# Mutating a minibinder against the endonuclease VapC

The binder covers a surface of helices and adjoining loops on VapC, a tRNA(fMet)-specific endonuclease from Gammaproteobacteria. This patch mixes nonpolar, polar and charged side chains.

Target sequence: MIAVDTNVLLRYLLEPIDARNPAWQATAAVETIHSADTVFLSDIVLAETEWVLETAFELNKAEIHRALKQLTCNTRFYFEDWNALQCALMDYNEYANVDFSDCLIARRANSKGAKTLYSFESRKKLGALPVVTTLVKP

The starting minibinder has 83 residues and meets this surface mainly through its opening loop, first strand and second helix.

Starting sequence: KRRRILLFRFDVKVKTDKPEHKEKIKELLEKLEAAVKEDLKEDIEVKTDDDYFEGSVEIDDDDPNYDKYQDIFEKINQIIRSQ

In silico complex, binder last:
């Protein structure tokens, strides 16, 4: 098993003709990932990848969801918790006002046995998630 | 026309000796092969013999078939990653 960082994963996801994805780096990322039986992708790498796709590449939520979702559908990738990740991606896609990293925080906490995640985020944002409880002013 | 930015690489490589898994994975990969031939006019190399199963497709981020291919690969991964 190998692991890759965010920049290697980005070179794997992006078109090799984009100036932000040099051809030699795209080729190296593909060859490295495809040569391994198993490639570990940490939650931190996935969350950073989402942030870079949104901020540097200006992708919308639906495009980013597709990019991350397809990684979960590739058998070579090994994740910290595949089921929690699937739930987080589902929440991210269903709720317009939630960030992917927050969805992952909530679902990973629930997967570890937390009954709920307490948050200051409103019930119209992260508090809309069934595994989240919004802290409110008394 | 929007410039394409993302590539989607769907890829399965699986070894299993469980008869129920082999039957379902074979069915899903044959469905993928037929779909790719119809949708993309491409013949993809699919392996569905013995205990080894393999299939892949690469599409651009504007391909209307994303959801269809994603669904097939997700079902295979649910079988493999189930307890």
């Amino acid at each position: 098993m190998i692991a890759v960082d965010t920049n290697v994963l980005l070179r794997y996801l992006l078109e090799p003709i984009d100036a932000r994805n040099p051809a030699w780096q795209a080729t190296a990322a593909v060859e490295t990932i495809h040569s391994a039986d198993t490639v570990f992708l940490s939650d931190i790498v996935l969350a950073e990848t989402e942030w870079v796709l949104e901020t540097a590449f200006e992708l919308n939520k639906a495009e980013i969801h597709r990019a991350l979702k397809q990684l979960t559908c590739n058998t070579r990738f090994y994740f910290e918790d595949w089921n929690a990740l699937q739930c987080a991606l589902m929440d991210y896609n269903e709720y317009a006002n939630v960030d992917f990293s927050d969805c992952l925080i909530a679902r990973r906490a629930n997967s570890k046995g937390a009954k709920t995640l307490y948050s200051f985020e409103s019930r119209k944002k992260l508090g809309a998630l069934p595994v989240v409880t919004t802290l409110v002013k008394p | 026309k929007r410039r394409r930015i993302l590539l989607f690489r769907f890829d399965v490589k699986v070894k299993t000796d469980k008869p129920e898994h082999k039957e379902k994975i074979k069915e899903l990969l044959e469905k993928l092969e037929a779909a790719v031939k119809e949708d993309l006019k491409e013949d993809i190399e699919v392996k569905t013999d013995d205990d080894y199963f393999e299939g892949s497709v690469e599409i651009d981020d504007d391909d209307p078939n994303y959801d269809k291919y994603q669904d097939i690969f997700e079902k295979i991964n649910q079988i493999i990653r189930s307890q």

Nothing here has been tested at the bench: structures and outcomes alike are computed. Each design is made from, and compared with, the baseline, meaning the best design so far. Mutated residues always belong to the binder.

Design 1. Loop residue R4 rests against target E15, while D11, on the first strand, forms a salt bridge with target R76. What follows from R4→P and D11→E?

Prediction: The design is a better predicted binder and becomes the baseline. P4 contacts target F57, and E11 keeps the salt bridge. Proline may stiffen the loop while adding nonpolar contact, but neither mutation is tested alone.

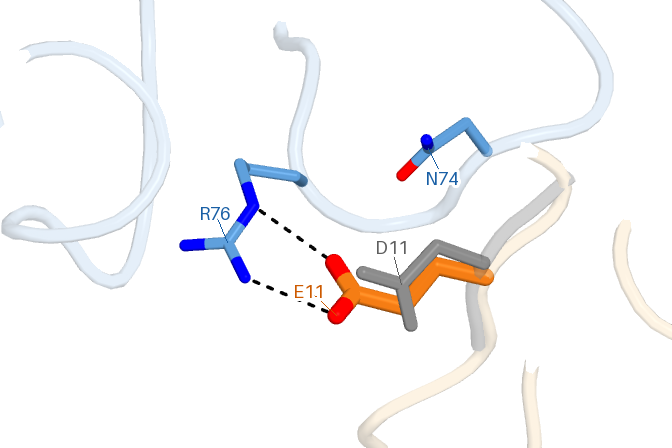
D11→E near target N74 and R76, with the old side chain gray, the new one orange and target residues blue. Only one of the repeated predictions is pictured each time, with dashes for its possible hydrogen bonds; the description keeps to bonds found in a majority of the models.

Design 2. On the strand, R9 lies against target Y12 and hydrogen-bonds to its backbone, and E11 pairs with target R76. How do R9→Q and E11→T fare?

Prediction: The calculation disfavors them, so the baseline stays. Q9 only grazes the target, and T11 keeps its backbone bond but has no salt bridge. The shorter, neutral side chains probably give up interactions without replacing them.

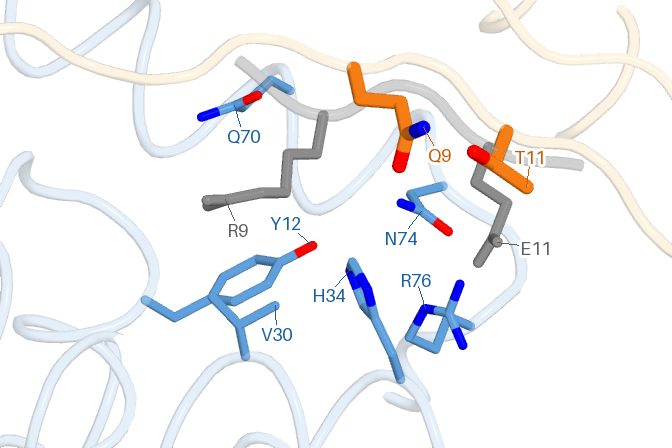
R9→Q and E11→T with target Y12, H34, Q70 and R76.

Design 3. N77, in the second helix, touches target C73 and hydrogen-bonds to its backbone. What does N77→Q do?

Prediction: Computed binding is about the same, and N77 stays. The longer amide bonds to the backbone of target T72 and reaches target W82, gains perhaps offset by contacts lost at binder F10 and R81.

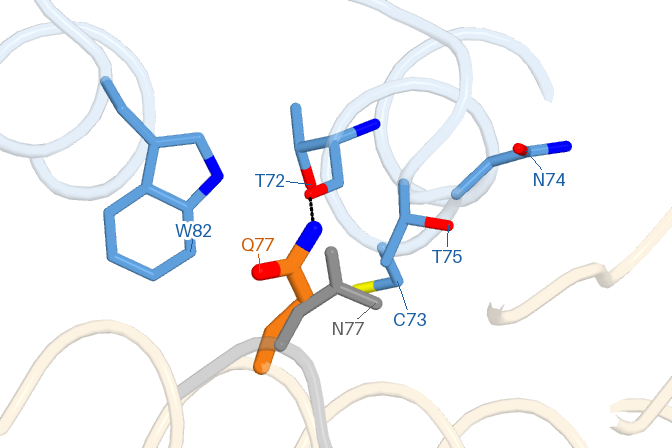
N77→Q beside target T72, C73 and W82.

Design 4. Strand residue L7 lies against target L14 and E15, with backbone bonds to target L13 and Q70. Does L7→Y matter?

Prediction: The calculation finds little difference, and the baseline is unchanged. Tyrosine makes the same contacts, suggesting that its ring adds little to a position held partly through the backbone.

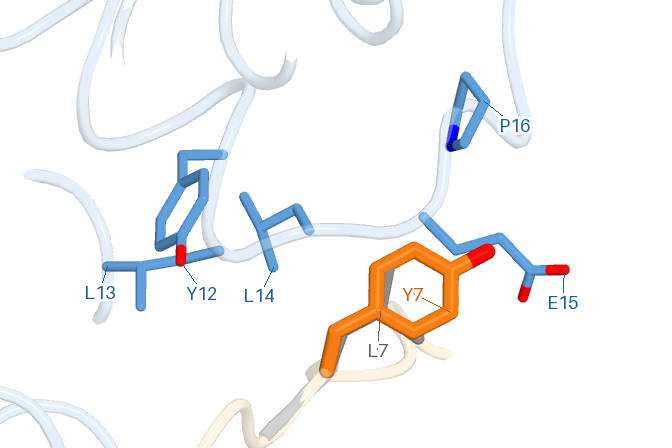
L7→Y beside target L13, L14 and E15.

Design 5. Binder N77 still hydrogen-bonds to the backbone of target C73. What is the effect of N77→M?

Prediction: Methionine is favored by the calculation and is carried forward. It gives up the hydrogen bond and settles against target C73, T75 and W82. A flexible, nonpolar side chain probably suits this cysteine and tryptophan surface better than either amide does.

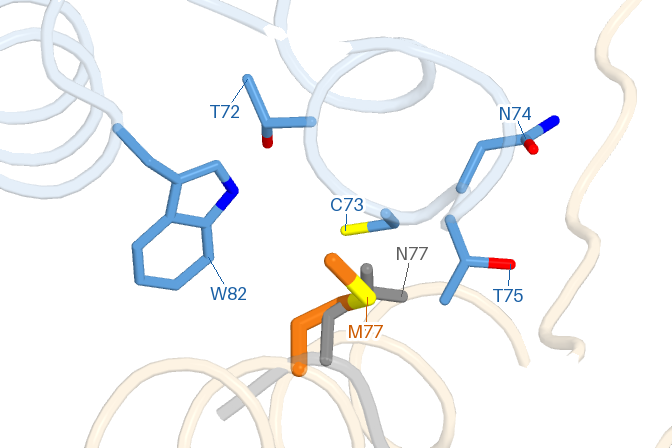
N77→M among target C73, T75 and W82.

Design 6. Binder E11 pairs with target R76, and helix residue Y66 touches target R66 and Q70, bonding to the former's backbone. What comes of E11→R with Y66→I?

Prediction: This is a poorer predicted binder and is set aside. R11 gains hydrogen bonds but brings positive charge close to target R76, while I66 hardly reaches target R66. Repulsion, lost tyrosine contacts or both could be responsible.

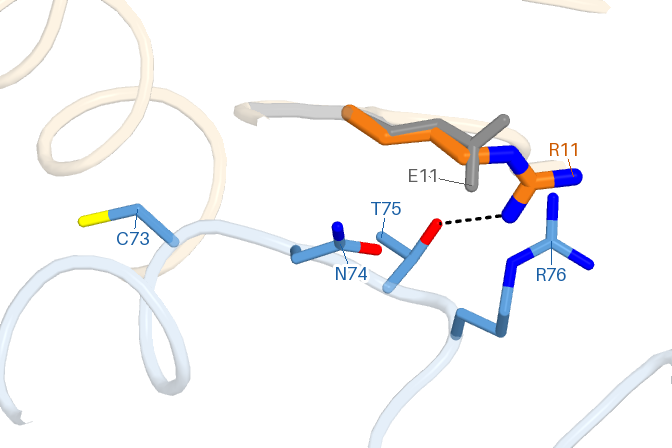
E11→R near target C73, N74, T75 and R76.

Design 7. Binder R9 engages target Y12, and its neighbor F10 covers target Q70 and C73. How does R9→Q fare alongside F10→L?

Prediction: The pair is strongly disfavored by the calculation and is dropped. Q9 retains only a backbone bond to target N74, and L10 touches target Q70 but not C73. Shrinking adjacent side chains may loosen the middle of the strand, though their separate costs are unknown.

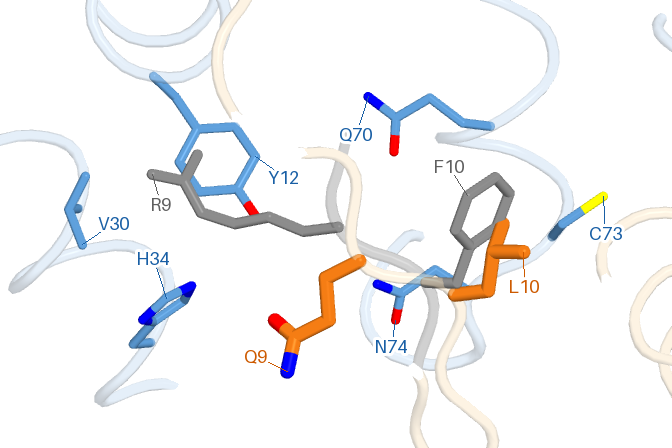
R9→Q and F10→L with target Y12, Q70, C73 and N74.

Design 8. In the second helix, E74 forms a salt bridge with target K69, and R81 leans on target W82. What happens with E74→K and R81→Q?

Prediction: A far poorer predicted binder results, and the baseline holds. Q81 still touches target W82, but K74 now faces a like charge in target K69. That reversal is the likeliest cause, although it is not isolated and binder L6 also loses contacts.

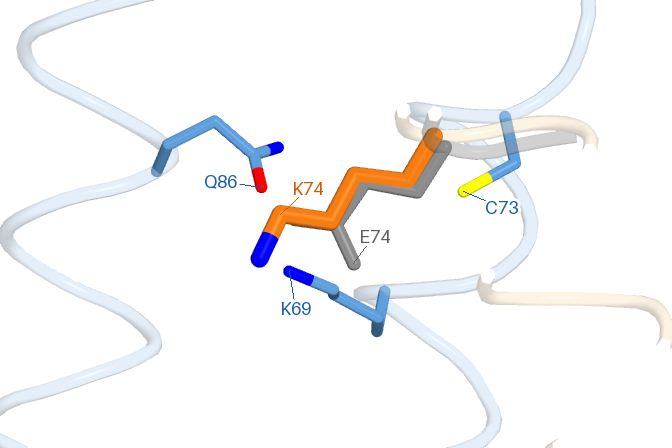
E74→K near target K69, C73 and Q86.

Design 9. Binder Y66 contacts target R66 and Q70 and bonds to the backbone of that arginine. How does Y66→H compare?

Prediction: It comes out roughly level, so tyrosine remains. Histidine stays against target R66 without the hydrogen bond, which suggests that a ring lying there may be enough.

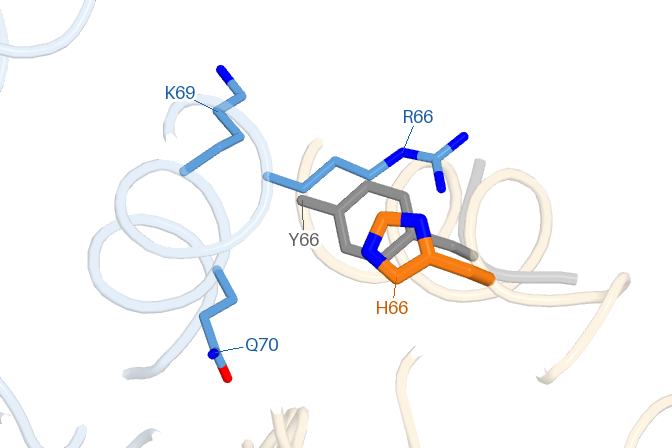
Y66→H beside target R66, K69 and Q70.

Design 10. Binder E11 has a salt bridge to target R76 and a backbone bond to target T75. What does E11→N change?

Prediction: Modelled binding hardly moves, and E11 is retained. Asparagine loses the salt bridge but adds hydrogen bonds to target N74 and the backbone of target C73. These may compensate, so negative charge appears optional here.

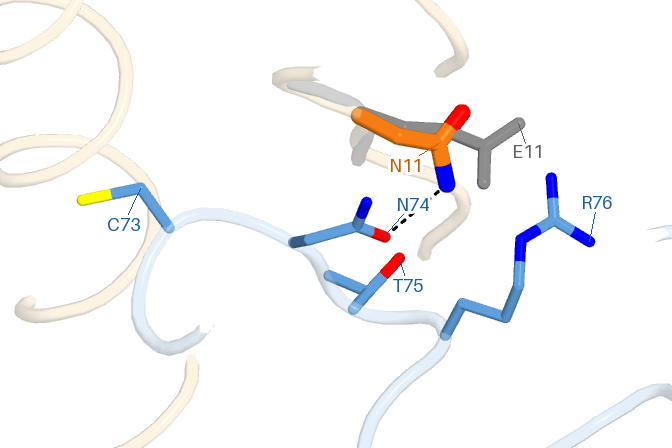
E11→N near target C73, N74, T75 and R76.

Design 11. Strand residue K13 bonds through its backbone to target T75 and sits near the like charge of target R76. What is the result of K13→F?

Prediction: The calculation disfavors it, and lysine stays. The backbone bond survives and the like-charge pairing is gone, so the local contacts do not explain the result.

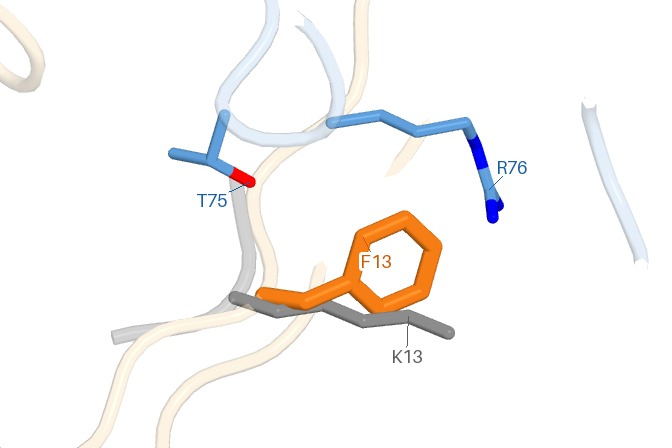
K13→F beside target T75 and R76.

Design 12. Strand residue F8 lies against target R66 and Q70. In the helix, F73 grazes target C73 and E74 pairs with target K69. How do F8→N, F73→I and E74→I fare together?

Prediction: The design is a much poorer predicted binder and is discarded. Both isoleucines contact target C73, but the salt bridge disappears and N8 scarcely meets target Q70. The new packing probably cannot repay the lost ring and charge pair.

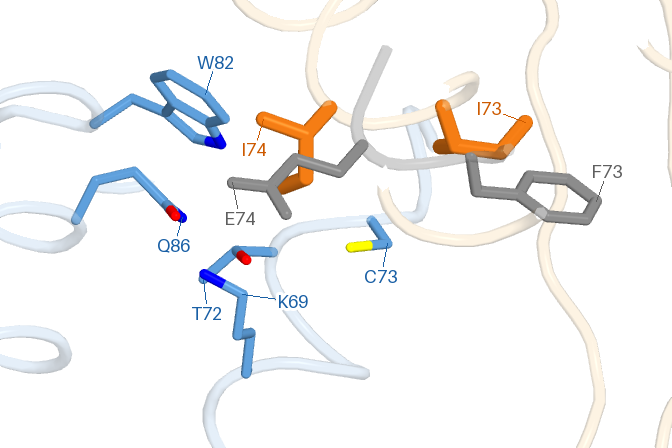
E74→I and F73→I with target K69, C73 and W82.

Design 13. Loop residue R2 brushes target I17, binder L7 touches target L14 and E15, and binder R81 rests on target W82. What follows from R2→N, L7→I and R81→K?

Prediction: The calculation favors the trio, and all three enter the baseline. N2 has no lasting target contact, I7 keeps target E15 and the backbone bond to target L13, and K81 stays on target W82. The contacts offer no clear explanation. Isoleucine's preference for strands may help, but no single mutation can be credited.

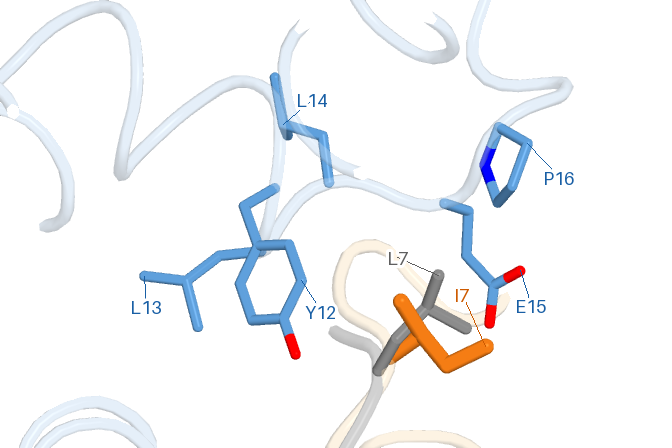
L7→I beside target L13, L14 and E15.

Design 14. Binder F8 spans target R66, A67 and Q70. What does F8→S do?

Prediction: Serine makes a poorer predicted binder, so F8 is kept. Of those partners, only target Q70 remains. The small polar side chain probably cannot cover the helix surface as the ring does.

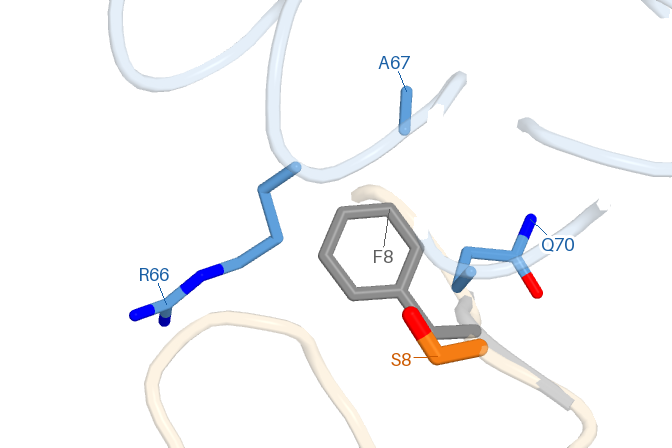
F8→S facing target R66, A67 and Q70.

Design 15. Loop residue L6 nestles among target L13, L14, L53 and L59. On the strand, I7 touches target E15 and V12 touches target T75. What comes of L6→H, I7→R and V12→N?

Prediction: They are heavily disfavored by the calculation, leaving the baseline in place. The binder cannot be positioned reliably, so its new contacts are unknown. Replacing three nonpolar side chains with polar ones plausibly undermines packing, especially among the target's leucines.

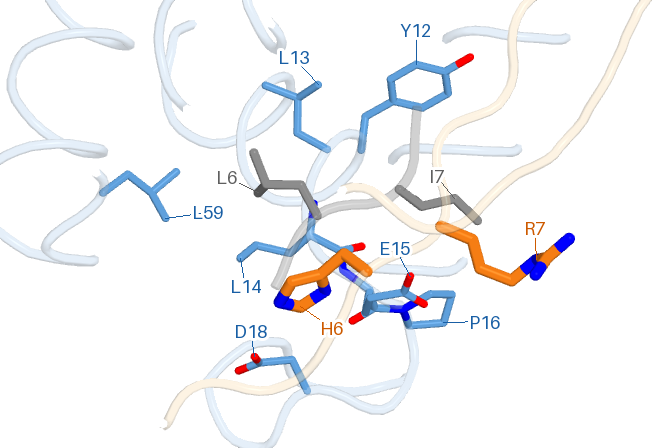
L6→H and I7→R, laid onto the baseline's pose, near target L13, L14, E15 and L59.

Design 16. Binder I7 and V12 contact target E15 and T75 respectively, while binder M77 lies against target C73, N74, T75 and W82. How do I7→M, V12→S and M77→Y compare?

Prediction: This combination is a poorer predicted binder and is not adopted. M7 and Y77 keep the same partners, but S12 only skims target T75. Lost valine packing may matter, as may weaker strand preference or tyrosine's bulk.

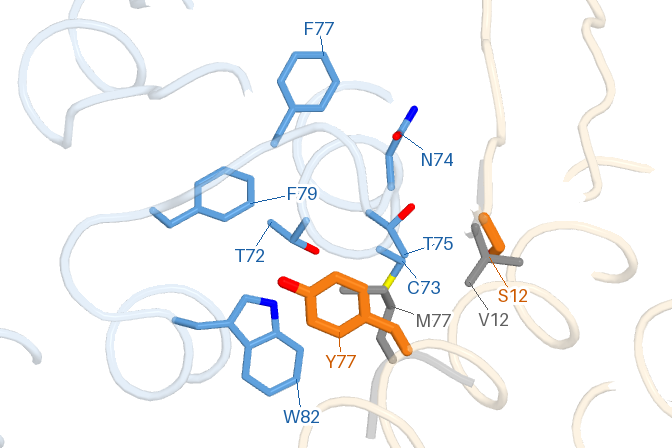
M77→Y and V12→S with target C73, N74, T75 and W82.

Design 13 is the best overall and a far better predicted binder than the start, with a confidently modelled interface. It carries R2→N, R4→P, L7→I, D11→E, N77→M and R81→K.

Final sequence: KNRPILIFRFEVKVKTDKPEHKEKIKELLEKLEAAVKEDLKEDIEVKTDDDYFEGSVEIDDDDPNYDKYQDIFEKIMQIIKSQ

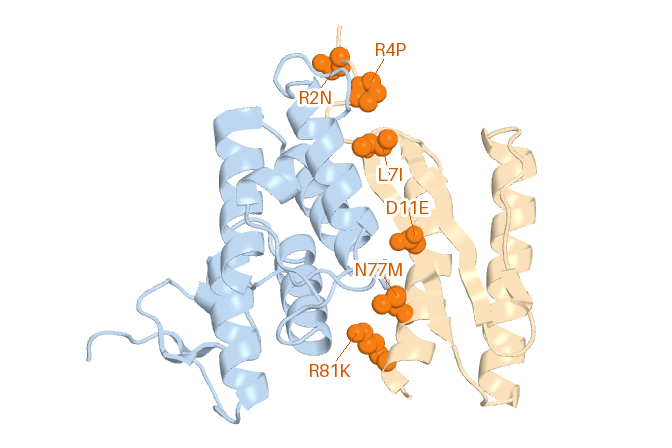
The final complex, with the target pale blue, the binder pale orange and side chains that differ from the start as orange spheres.

Against this target, the predictions favor a binder whose residues 5 to 13 form backbone hydrogen bonds with target E15 and L13 at one end and target T75 at the other. Along that stretch they favor a large nonpolar side chain such as phenylalanine at 8, glutamate or asparagine at 11, and lysine over phenylalanine at 13. Combined mutations suggest, less firmly, proline at 4, nonpolar residues at 6, 7 and 12, arginine at 9 and phenylalanine at 10.

On the binder's second helix, the predictions favor methionine over an amide at 77, against target C73 and W82, and accept tyrosine or histidine at 66. They also appear to favor an acid at 74, opposite target K69. The changes to avoid, judging mostly from combined mutations, are shrinking binder positions 8 to 10, making the nonpolar anchors polar, and placing positive charge at 11 or 74.